The target is the bacterial endoribonuclease YbeY, and the starting design is a 64-residue minibinder. Every structure and binding effect described here is computed, with nothing measured.

Target sequence: MSDNTFSLSSTIAHYPTFPYREMKDAILGKKYELSVAFVGTARAQKLNVAYRQKTYVPNVLSFPLDDAHGEIYLCPEIAYPEAKDFNLTKDGYIAFLFIHGLLHLKGHDHGATMEALEQRYMKRFNIA

Starting design: MSRKRRVYDLVPFTPEEAIRYARDYLEAGMFDAALRLLRRYQRHNPDDLDAEFAEVLEEVERSR

Folding the sequences together gives this model.
């Protein structure tokens, strides 16, 4: 049986190494179909304009396509300078943003509950 | 079948959402989270802020 519930692609040369599939499976379950893409600033901005009507370059965008299918776009170039505001390494901040996107796809919204879950999964996967 | 799901970013969609989330953080005693959220919203949306947003931001800054 082919496993097609997780794909990861990149249009940029470098992005942090983490167990992205394992993190997705832990938060969304193995049956949830997730596509992850690492993109540059131009593509990230274009997506934000097209789908959120915002002109700034986003660091993460999460697209809940249906109850069991979603997409996450990550832009390390714009994200990396923000890592210090969260007391995280540059790579750890990318993992944090990925967890944040997964929790949105699971149905969580900004707030104390989401913050607690973010910290729990950060600890679980040893992200700093 | 309807897919009325919005696309999510680290930043709230509207100033009203940002204020609501910040107040939830304040009620939970999470002042740094409230401050980060409001400042991040302001950085990305400088032209759609109102007096209520400014008042809440000042309140959070005083509460730290």
């Amino acid at each position: 049986m082919s496993d097609n519930t997780f794909s990861l692609s990149s249009t940029i040369a470098h992005y942090p190494t983490f167990p992205y599939r394992e993190m997705k499976d832990a938060i969304l379950g193995k049956k949830y179909e997730l596509s992850v893409a690492f993109v540059g600033t131009a593509r990230a901005q274009k997506l934000n304009v097209a789908y959120r009507q915002k002109t700034y370059v986003p660091n993460v965008l999460s697209f809940p396509l249906d109850d069991a299918h979603g997409e996450i776009y990550l832009c390390p170039e714009i994200a990396y300078p923000e890592a210090k505001d969260f007391n995280l390494t540059k790579d750890g901040y990318i993992a944090f943003l990925f967890i944040h996107g997964l929790l949105h796809l699971k149905g969580h919204d900004h707030g104390a509950t989401m913050e607690a879950l973010e910290q729990r999964y950060m600890k679980r996967f040893n992200i700093a | 079948m309807s897919r009325k799901r919005r696309v999510y970013d680290l930043v709230p969609f509207t100033p009203e959402e940002a204020i609501r989330y910040a107040r939830d953080y304040l009620e939970a005693g999470m002042f740094d989270a409230a401050l980060r959220l409001l400042r991040r919203y302001q950085r990305h949306n400088p032209d759609d802020l109102d007096a209520e947003f400014a008042e809440v931001l000042e309140e959070v800054e005083r509460s730290r």

The binder lays its N-terminal loop along a target strand, Tyr8 pairing backbone to backbone with the target's Ser62. Binder Val7 rests on Tyr51, Arg52, Leu61 and Phe63, Asp9 forms a salt bridge with Arg52, and Leu10 lies against Asn59, Leu97 and His100. Helix 1 faces the target's Asp109–Gly111 loop, while helix 2 reaches Tyr56, Glu82, Phe86 and Glu115.

Throughout, residues numbered below 50 are the binder's and those above 50 are the target's. Each mutant is made from, and compared with, the best design so far, called the parent.

## Mutant 1: His44→Tyr

Following His44→Tyr, the predicted complex is more stable. This helix 2 position keeps its packing on the target's Tyr56 and adds a hydrogen bond to Glu82, probably because tyrosine reaches farther. Binder Leu10 also gains contact with Phe86. This mutant becomes the parent.

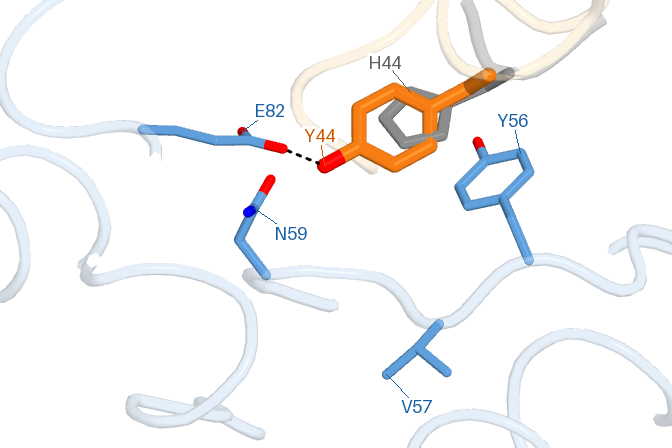
His44→Tyr beside the target's Tyr56, Asn59 and Glu82, with the old side chain gray, the new one orange and target residues blue. Throughout, dashed lines are the polar contacts of just the one model drawn; only those that persist from model to model count as bonds in the text.

## Mutant 2: Leu37→Phe

The predicted consequence of Leu37→Phe is weakened binding. Leucine in helix 2 only grazes the target's His110, whereas phenylalanine packs against it. However, binder Leu10 loses its backbone hydrogen bond to His110 and its contact with Phe86, so the ring may be crowding the loop. Leu37 stays.

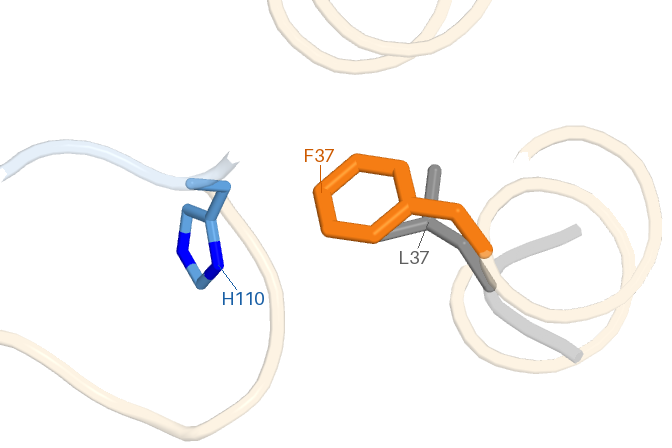
Leu37→Phe beside the target's His110.

## Mutant 3: Val11→Trp, Tyr25→Asn, Asn45→Trp

When Val11→Trp, Tyr25→Asn and Asn45→Trp are modeled together, the complex is greatly destabilized, and no reliable binding mode emerges. In the parent, Val11 bonds through its backbone to the target's Arg52, Tyr25 engages Gly111 and Glu115, and Asn45 hydrogen-bonds to Lys54. The damage cannot be traced to one mutation, and all are dropped.

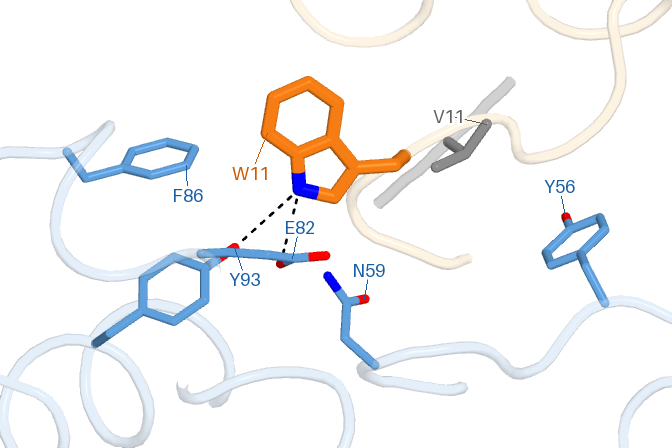
Val11→Trp with the target's Tyr56, Asn59, Glu82, Phe86 and Tyr93.

## Mutant 4: Pro12→Gly

The model suggests that Pro12→Gly leaves affinity far lower than before, with the binder's placement uncertain. Pro12 hardly touches the target's Arg52, so lost contact explains little. More plausibly, its ring holds the binding loop in shape, which flexible glycine does poorly. Proline stays.

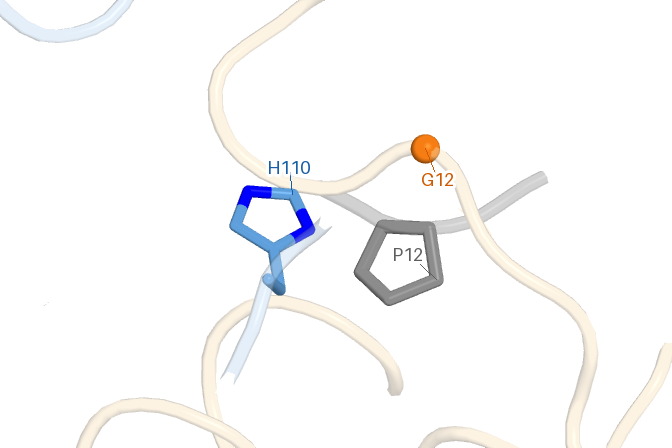
Pro12→Gly near the target's His110.

## Mutant 5: Tyr21→Glu

Following Tyr21→Glu, the modeled complex is less stable. Tyrosine in helix 1 packs on the target's Asp109 and His110 and hydrogen-bonds to Asp109. Glutamate bonds to His110 instead and leaves Asp109, whose like charge may repel it. Binder Val11 also loses its backbone bond to Arg52. The parent is unchanged.

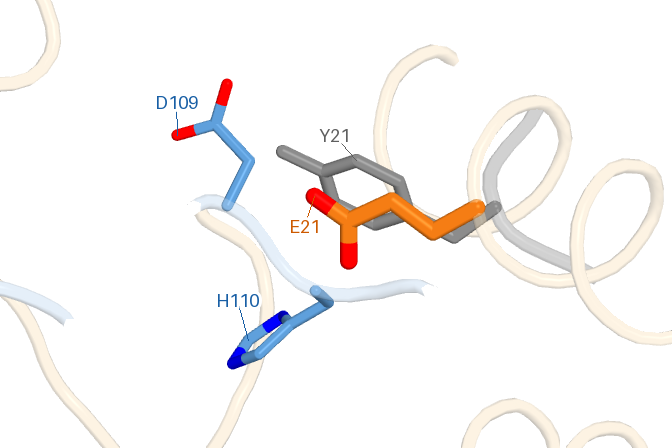
Tyr21→Glu beside the target's Asp109 and His110.

## Mutant 6: Tyr44→Arg

Tyr44→Arg results in weakened binding in the prediction. Arginine still packs on the target's Tyr56 and turns the hydrogen bond with Glu82 into a salt bridge, but binder Leu10 loses Phe86. The local contacts look favorable and do not readily explain the decline. Tyr44 stays.

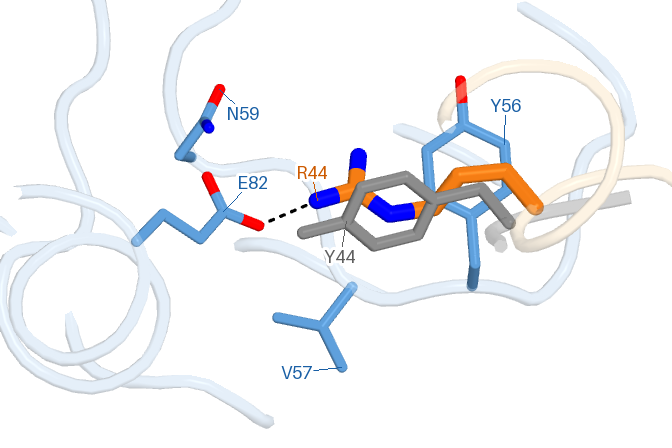
Tyr44→Arg among the target's Tyr56, Asn59 and Glu82.

## Mutant 7: Tyr21→Ala

When Tyr21→Ala is modeled, the complex is greatly stabilized. Alanine keeps only the packing on the target's His110. Binder Tyr25 loses hydrogen bonds to Gly111 and Glu115, and Val11 its bond to Arg52, but the backbone of Asp9 now bonds to His100 and His104. Removing the ring, without adding a negative charge as glutamate does, may let the loop seat better. This is the new parent.

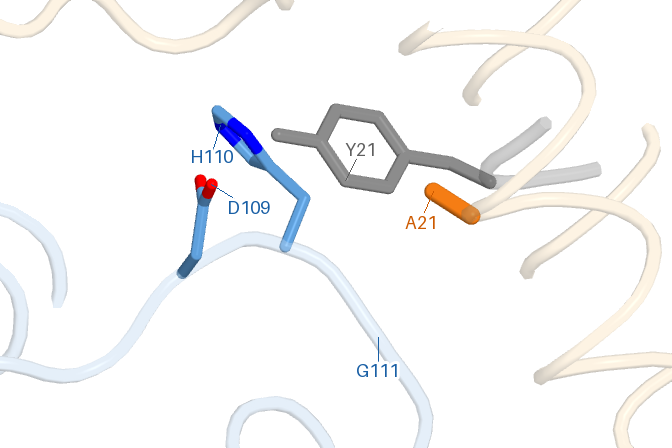
Tyr21→Ala beside the target's Asp109, His110 and Gly111.

## Mutant 8: Tyr25→Val

The model suggests that Tyr25→Val leaves affinity about where it was. Tyrosine in helix 1 covers the target's Gly111, Ala112 and Glu115, while valine reaches only Gly111. Binder Arg36 loses its salt bridge to Glu115, but new loop contacts, including a Val7 backbone bond to Arg52, may compensate. Tyr25 is retained.

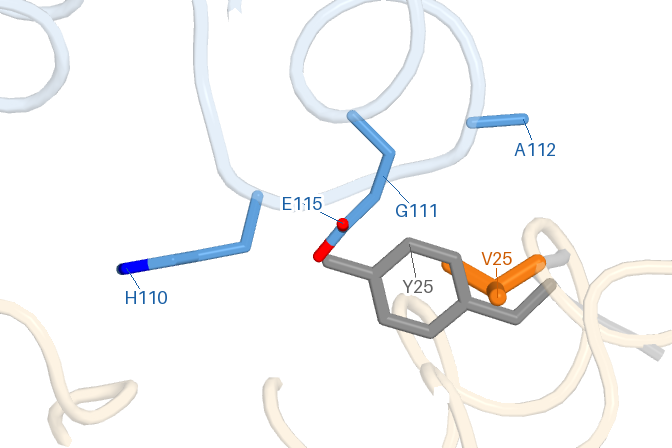
Tyr25→Val beside the target's Gly111, Ala112 and Glu115.

## Mutant 9: Asp9→Gly, Arg40→Met

Following Asp9→Gly and Arg40→Met, the predicted complex is more stable. Glycine gives up the salt bridge to the target's Arg52 and the contacts with Tyr56, Leu61 and His110, yet keeps the backbone bonds to His100 and His104. In helix 2, Arg40 packs on Phe86, whereas methionine here only brushes Glu82 and Tyr93.

Binder Leu10 gains packing on Asn59 and a backbone bond to His100, and Tyr44 bonds to Asn59. Closer seating of the loop may outweigh the lost salt bridge, though neither mutation can be credited alone. Both carry forward.

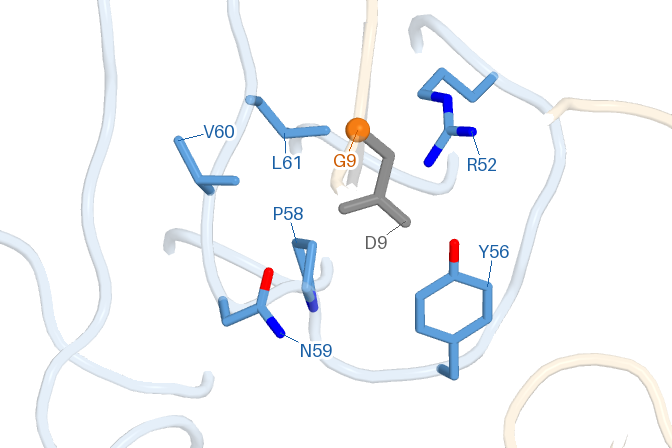
Asp9→Gly among the target's Arg52, Tyr56, Asn59 and Leu61.

## Mutant 10: Tyr8→Arg, Arg43→Phe

The expected consequence of Tyr8→Arg with Arg43→Phe is preserved binding. Arg8 maintains the backbone pairing with the target's Ser62 and the packing on His104, trading Pro64 for a salt bridge to Asp109. In helix 2, Phe43 forfeits the salt bridge to Glu82 and finds no lasting partner. The changes may offset each other, and neither is kept.

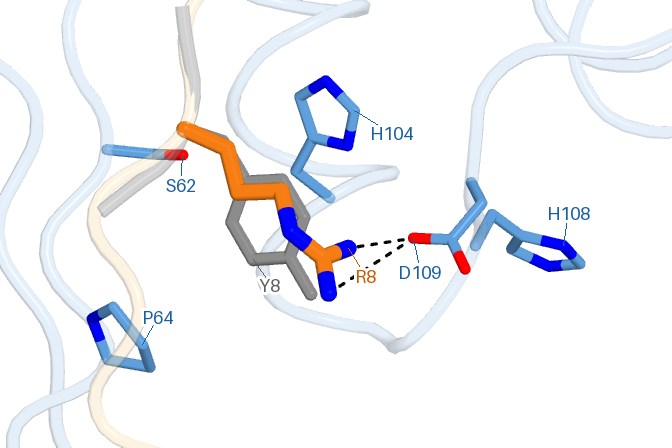
Tyr8→Arg among the target's Ser62, Pro64, His104 and Asp109.

## Mutant 11: Arg5→Phe, Leu10→Tyr, Pro12→Gly

Modeling Arg5→Phe, Leu10→Tyr and Pro12→Gly together destabilizes the complex. Phe5 packs on the target's Pro64 and Leu65, which arginine only skims. Tyr10 exchanges Asn59 and Leu97 for Phe86 and Phe96, and Gly12 loses proline's packing on His110. Backbone bonds from positions 9 and 10 to His100 disappear. Pro12→Gly is a suspect, being harmful alone in an earlier parent, so the other mutations remain hard to judge. None is kept.

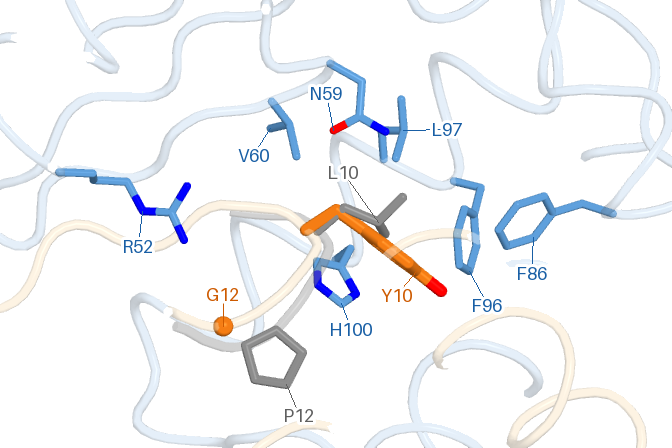
Leu10→Tyr and Pro12→Gly with the target's Arg52, Phe86, Phe96, Leu97 and His100.

## Mutant 12: Arg5→Asn, Phe13→Val, Ala33→Pro

The model suggests that Arg5→Asn, Phe13→Val and Ala33→Pro leave affinity higher than before. Asn5 loses arginine's faint touch on the target's Pro64 and Leu65. Val13 preserves the packing on Arg52 and backbone bond to Lys54, and Pro33 rests on Glu115 as alanine does. Binder Leu10 loses its bond to His100.

These contacts do not explain the gain. Proline may stiffen the start of helix 2, but no mutation is isolated. This mutant becomes the parent.

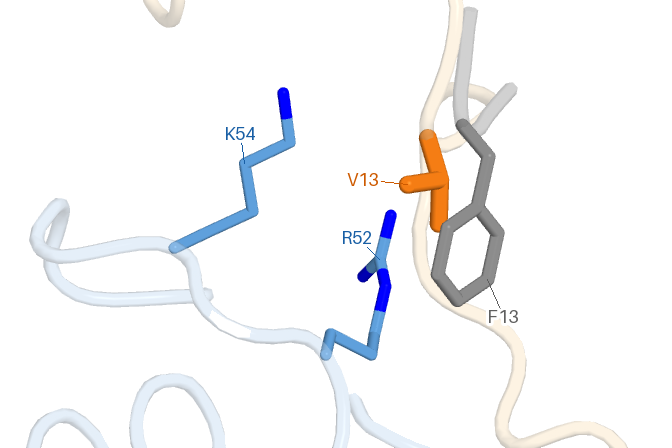
Phe13→Val beside the target's Arg52 and Lys54.

## Mutant 13: Ala21→Gln, Leu37→Phe, Arg43→Leu

Following Ala21→Gln, Leu37→Phe and Arg43→Leu, the computed complex is about equally stable. Uncharged Gln21 adds hydrogen bonds to the target's Asp109 and His110, so this site can apparently hold more than alanine. Phe37 packs on His110, again with binder Leu10 losing Phe86. Leu43 abandons a salt bridge, which in this parent runs to Asp85. Gains and losses may cancel, and the parent stands.

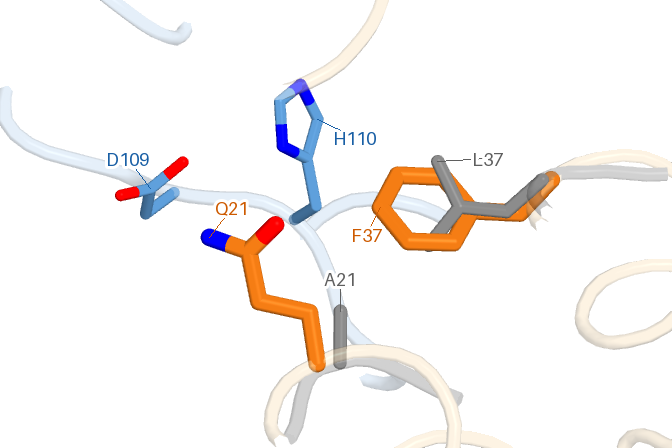
Ala21→Gln and Leu37→Phe beside the target's Asp109 and His110.

## Mutant 14: Tyr44→Lys

Tyr44→Lys preserves predicted binding. Lysine packs on the target's Tyr56 and replaces the hydrogen bonds to Asn59 and Glu82 with a salt bridge to Glu82. Positive charge alone therefore seems unlikely to explain arginine's poorer result, although that comes from a different parent. Tyr44 stays.

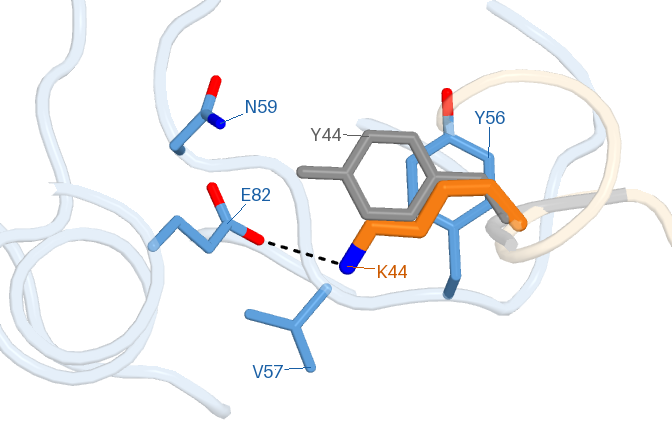
Tyr44→Lys among the target's Tyr56, Asn59 and Glu82.

## Mutant 15: Arg3→Trp, Asp24→Asn, Tyr44→Lys

When Arg3→Trp, Asp24→Asn and Tyr44→Lys are modeled, the complex is essentially unaffected. Near the N-terminus, Trp3 packs on the target's Pro64 instead of bonding to the Gly107 backbone. In helix 1, Asn24 reproduces aspartate's packing on Gly111 and bond to the Ala112 backbone, suggesting that charge is unnecessary there. Lys44 again pairs with Glu82. The parent is retained.

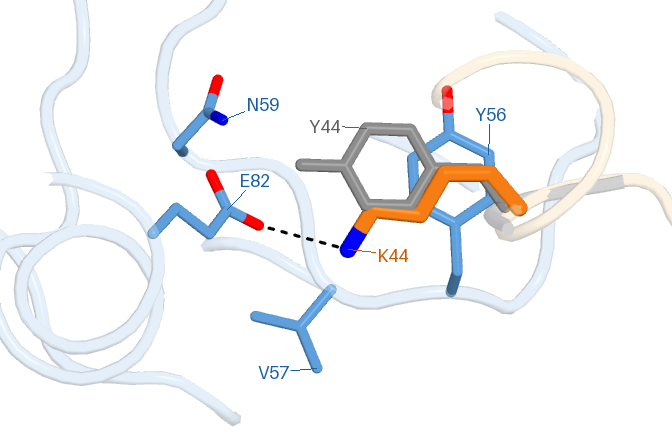
Tyr44→Lys with the target's Tyr56, Val57, Asn59 and Glu82.

## Mutant 16: Pro12→Glu, Asp24→Arg, Arg43→Gly

The model suggests that Pro12→Glu, Asp24→Arg and Arg43→Gly leave affinity lower than before. Glu12 hydrogen-bonds to the target's His110 rather than packing on it, Arg24 leaves Gly111 and Ala112 for the His110 backbone, and Gly43 loses Asp85. Binder Gly9 loses its bonds to His100 and His104, and Leu10 loses Phe86. The loop appears unseated, though the responsible mutation is unclear. All are dropped.

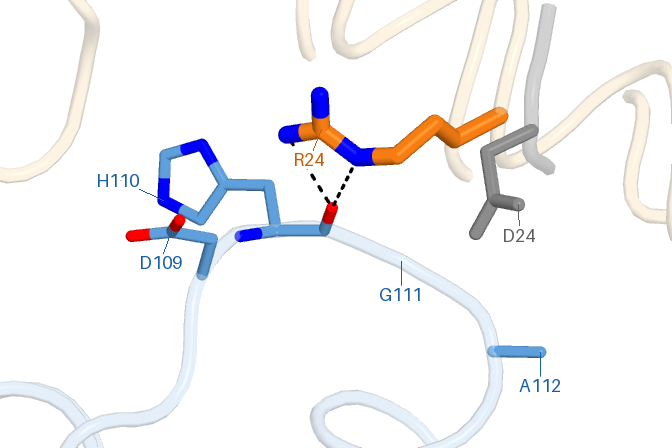
Asp24→Arg beside the target's His110, Gly111 and Ala112.

## Mutant 17: Leu37→Ile

Following Leu37→Ile, the predicted complex is about as stable as the parent's. Isoleucine packs more fully on the target's His110, and its leucine-like size seems to spare binder Leu10's contacts. Tyr25 gains a bond to the Gly111 backbone, while Tyr44 loses its bond to Asn59. Leu37 stays.

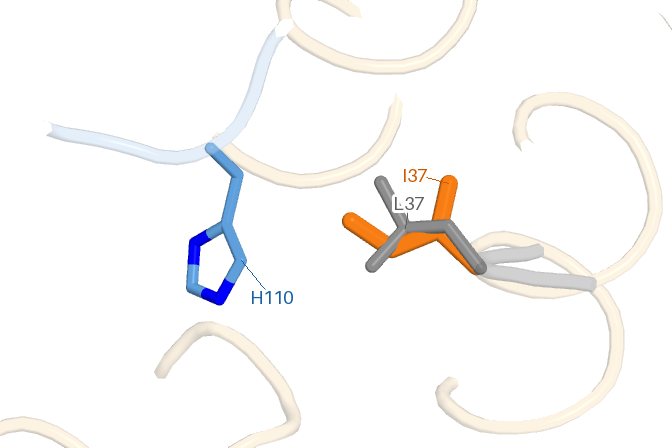
Leu37→Ile beside the target's His110.

## Mutant 18: Asn45→Pro

The computed consequence of Asn45→Pro is severely weakened binding, with no dependable docked arrangement. Asn45 sits just after helix 2 and hydrogen-bonds to the target's Lys54. Proline cannot supply that side-chain bond and may also distort the backbone beside Tyr44. Asparagine stays.

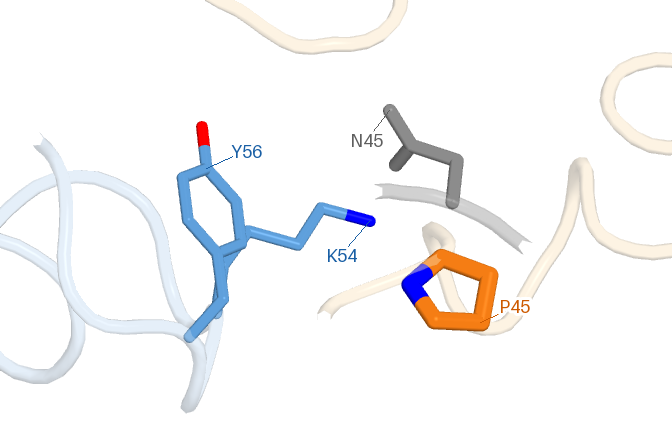
Asn45→Pro beside the target's Lys54 and Tyr56.

## Mutant 19: Pro12→Lys, Arg36→Lys, Tyr44→Phe

When Pro12→Lys, Arg36→Lys and Tyr44→Phe are modeled, the complex is strongly destabilized and its geometry is uncertain. The mutations remove the proline against the target's His110, shorten the helix 2 side chain that meets Phe86 and Glu115, and delete the hydroxyl that bonds to Asn59 and Glu82. Losing Pro12 fits the earlier declines, but any could contribute. None is kept.

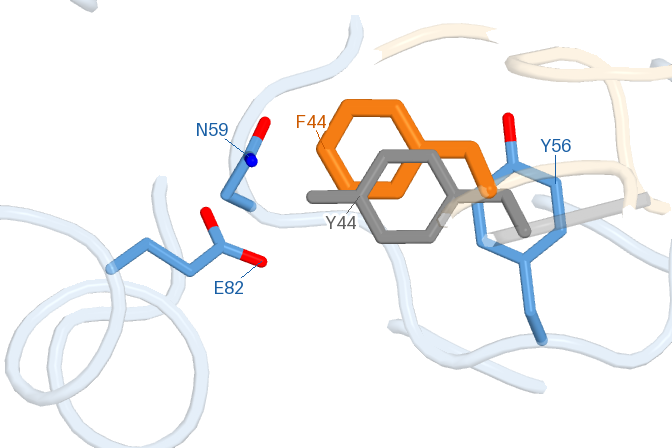
Tyr44→Phe, laid onto the parent's pose, with the target's Tyr56, Asn59 and Glu82.

## The final design

Mutant 12 is the best overall, with a confidently modeled interface and far better predicted binding than the start. It carries Arg5→Asn, Asp9→Gly, Phe13→Val, Tyr21→Ala, Ala33→Pro, Arg40→Met and His44→Tyr.

Final sequence: MSRKNRVYGLVPVTPEEAIRAARDYLEAGMFDPALRLLRMYQRYNPDDLDAEFAEVLEEVERSR

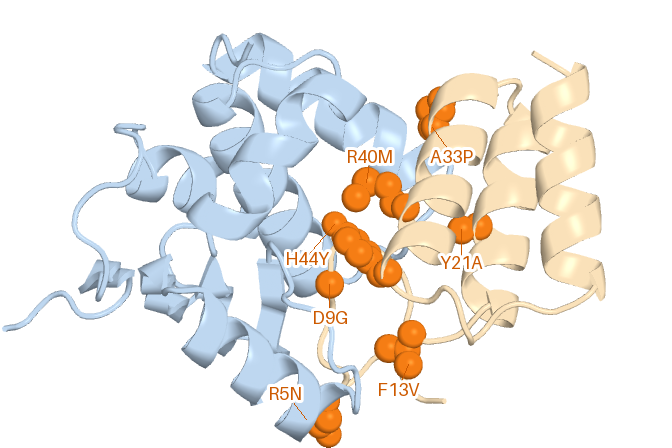
The whole final complex, with the target pale blue, the binder pale orange and side chains that differ from the start as orange spheres.

## What YbeY wants from a binder

The predictions favor a closely seated loop at binder positions 7–13. Its backbone bonds to the target's Arg52, Lys54, Ser62, His100, His104 and His110. Hydrophobic Val7 covers Tyr51, Leu61 and Phe63, and Leu10 fits among Phe86, Phe96, Leu97 and His100. Glycine serves at 9, at least alongside Met40, which rests on Phe86 in the final model. Proline is favored at 12, where every mutant replacing it fares worse.

On helix 1, the models prefer alanine at 21 to tyrosine or glutamate, with glutamine tolerated in combination. A short polar residue at 24 meets the Ala112 backbone, and position 25 accepts tyrosine or valine. On helix 2, they favor leucine or isoleucine at 37, and tyrosine or lysine at 44 to span Tyr56 and Glu82, followed by Asn45 to meet Lys54. Arg36 bridges to Glu115, though its value is never isolated.

The predictions argue against glycine at 12, a negative charge at 21, phenylalanine alone at 37, arginine at 44 and proline at 45. An added side-chain contact tends not to help when the central loop loses its own.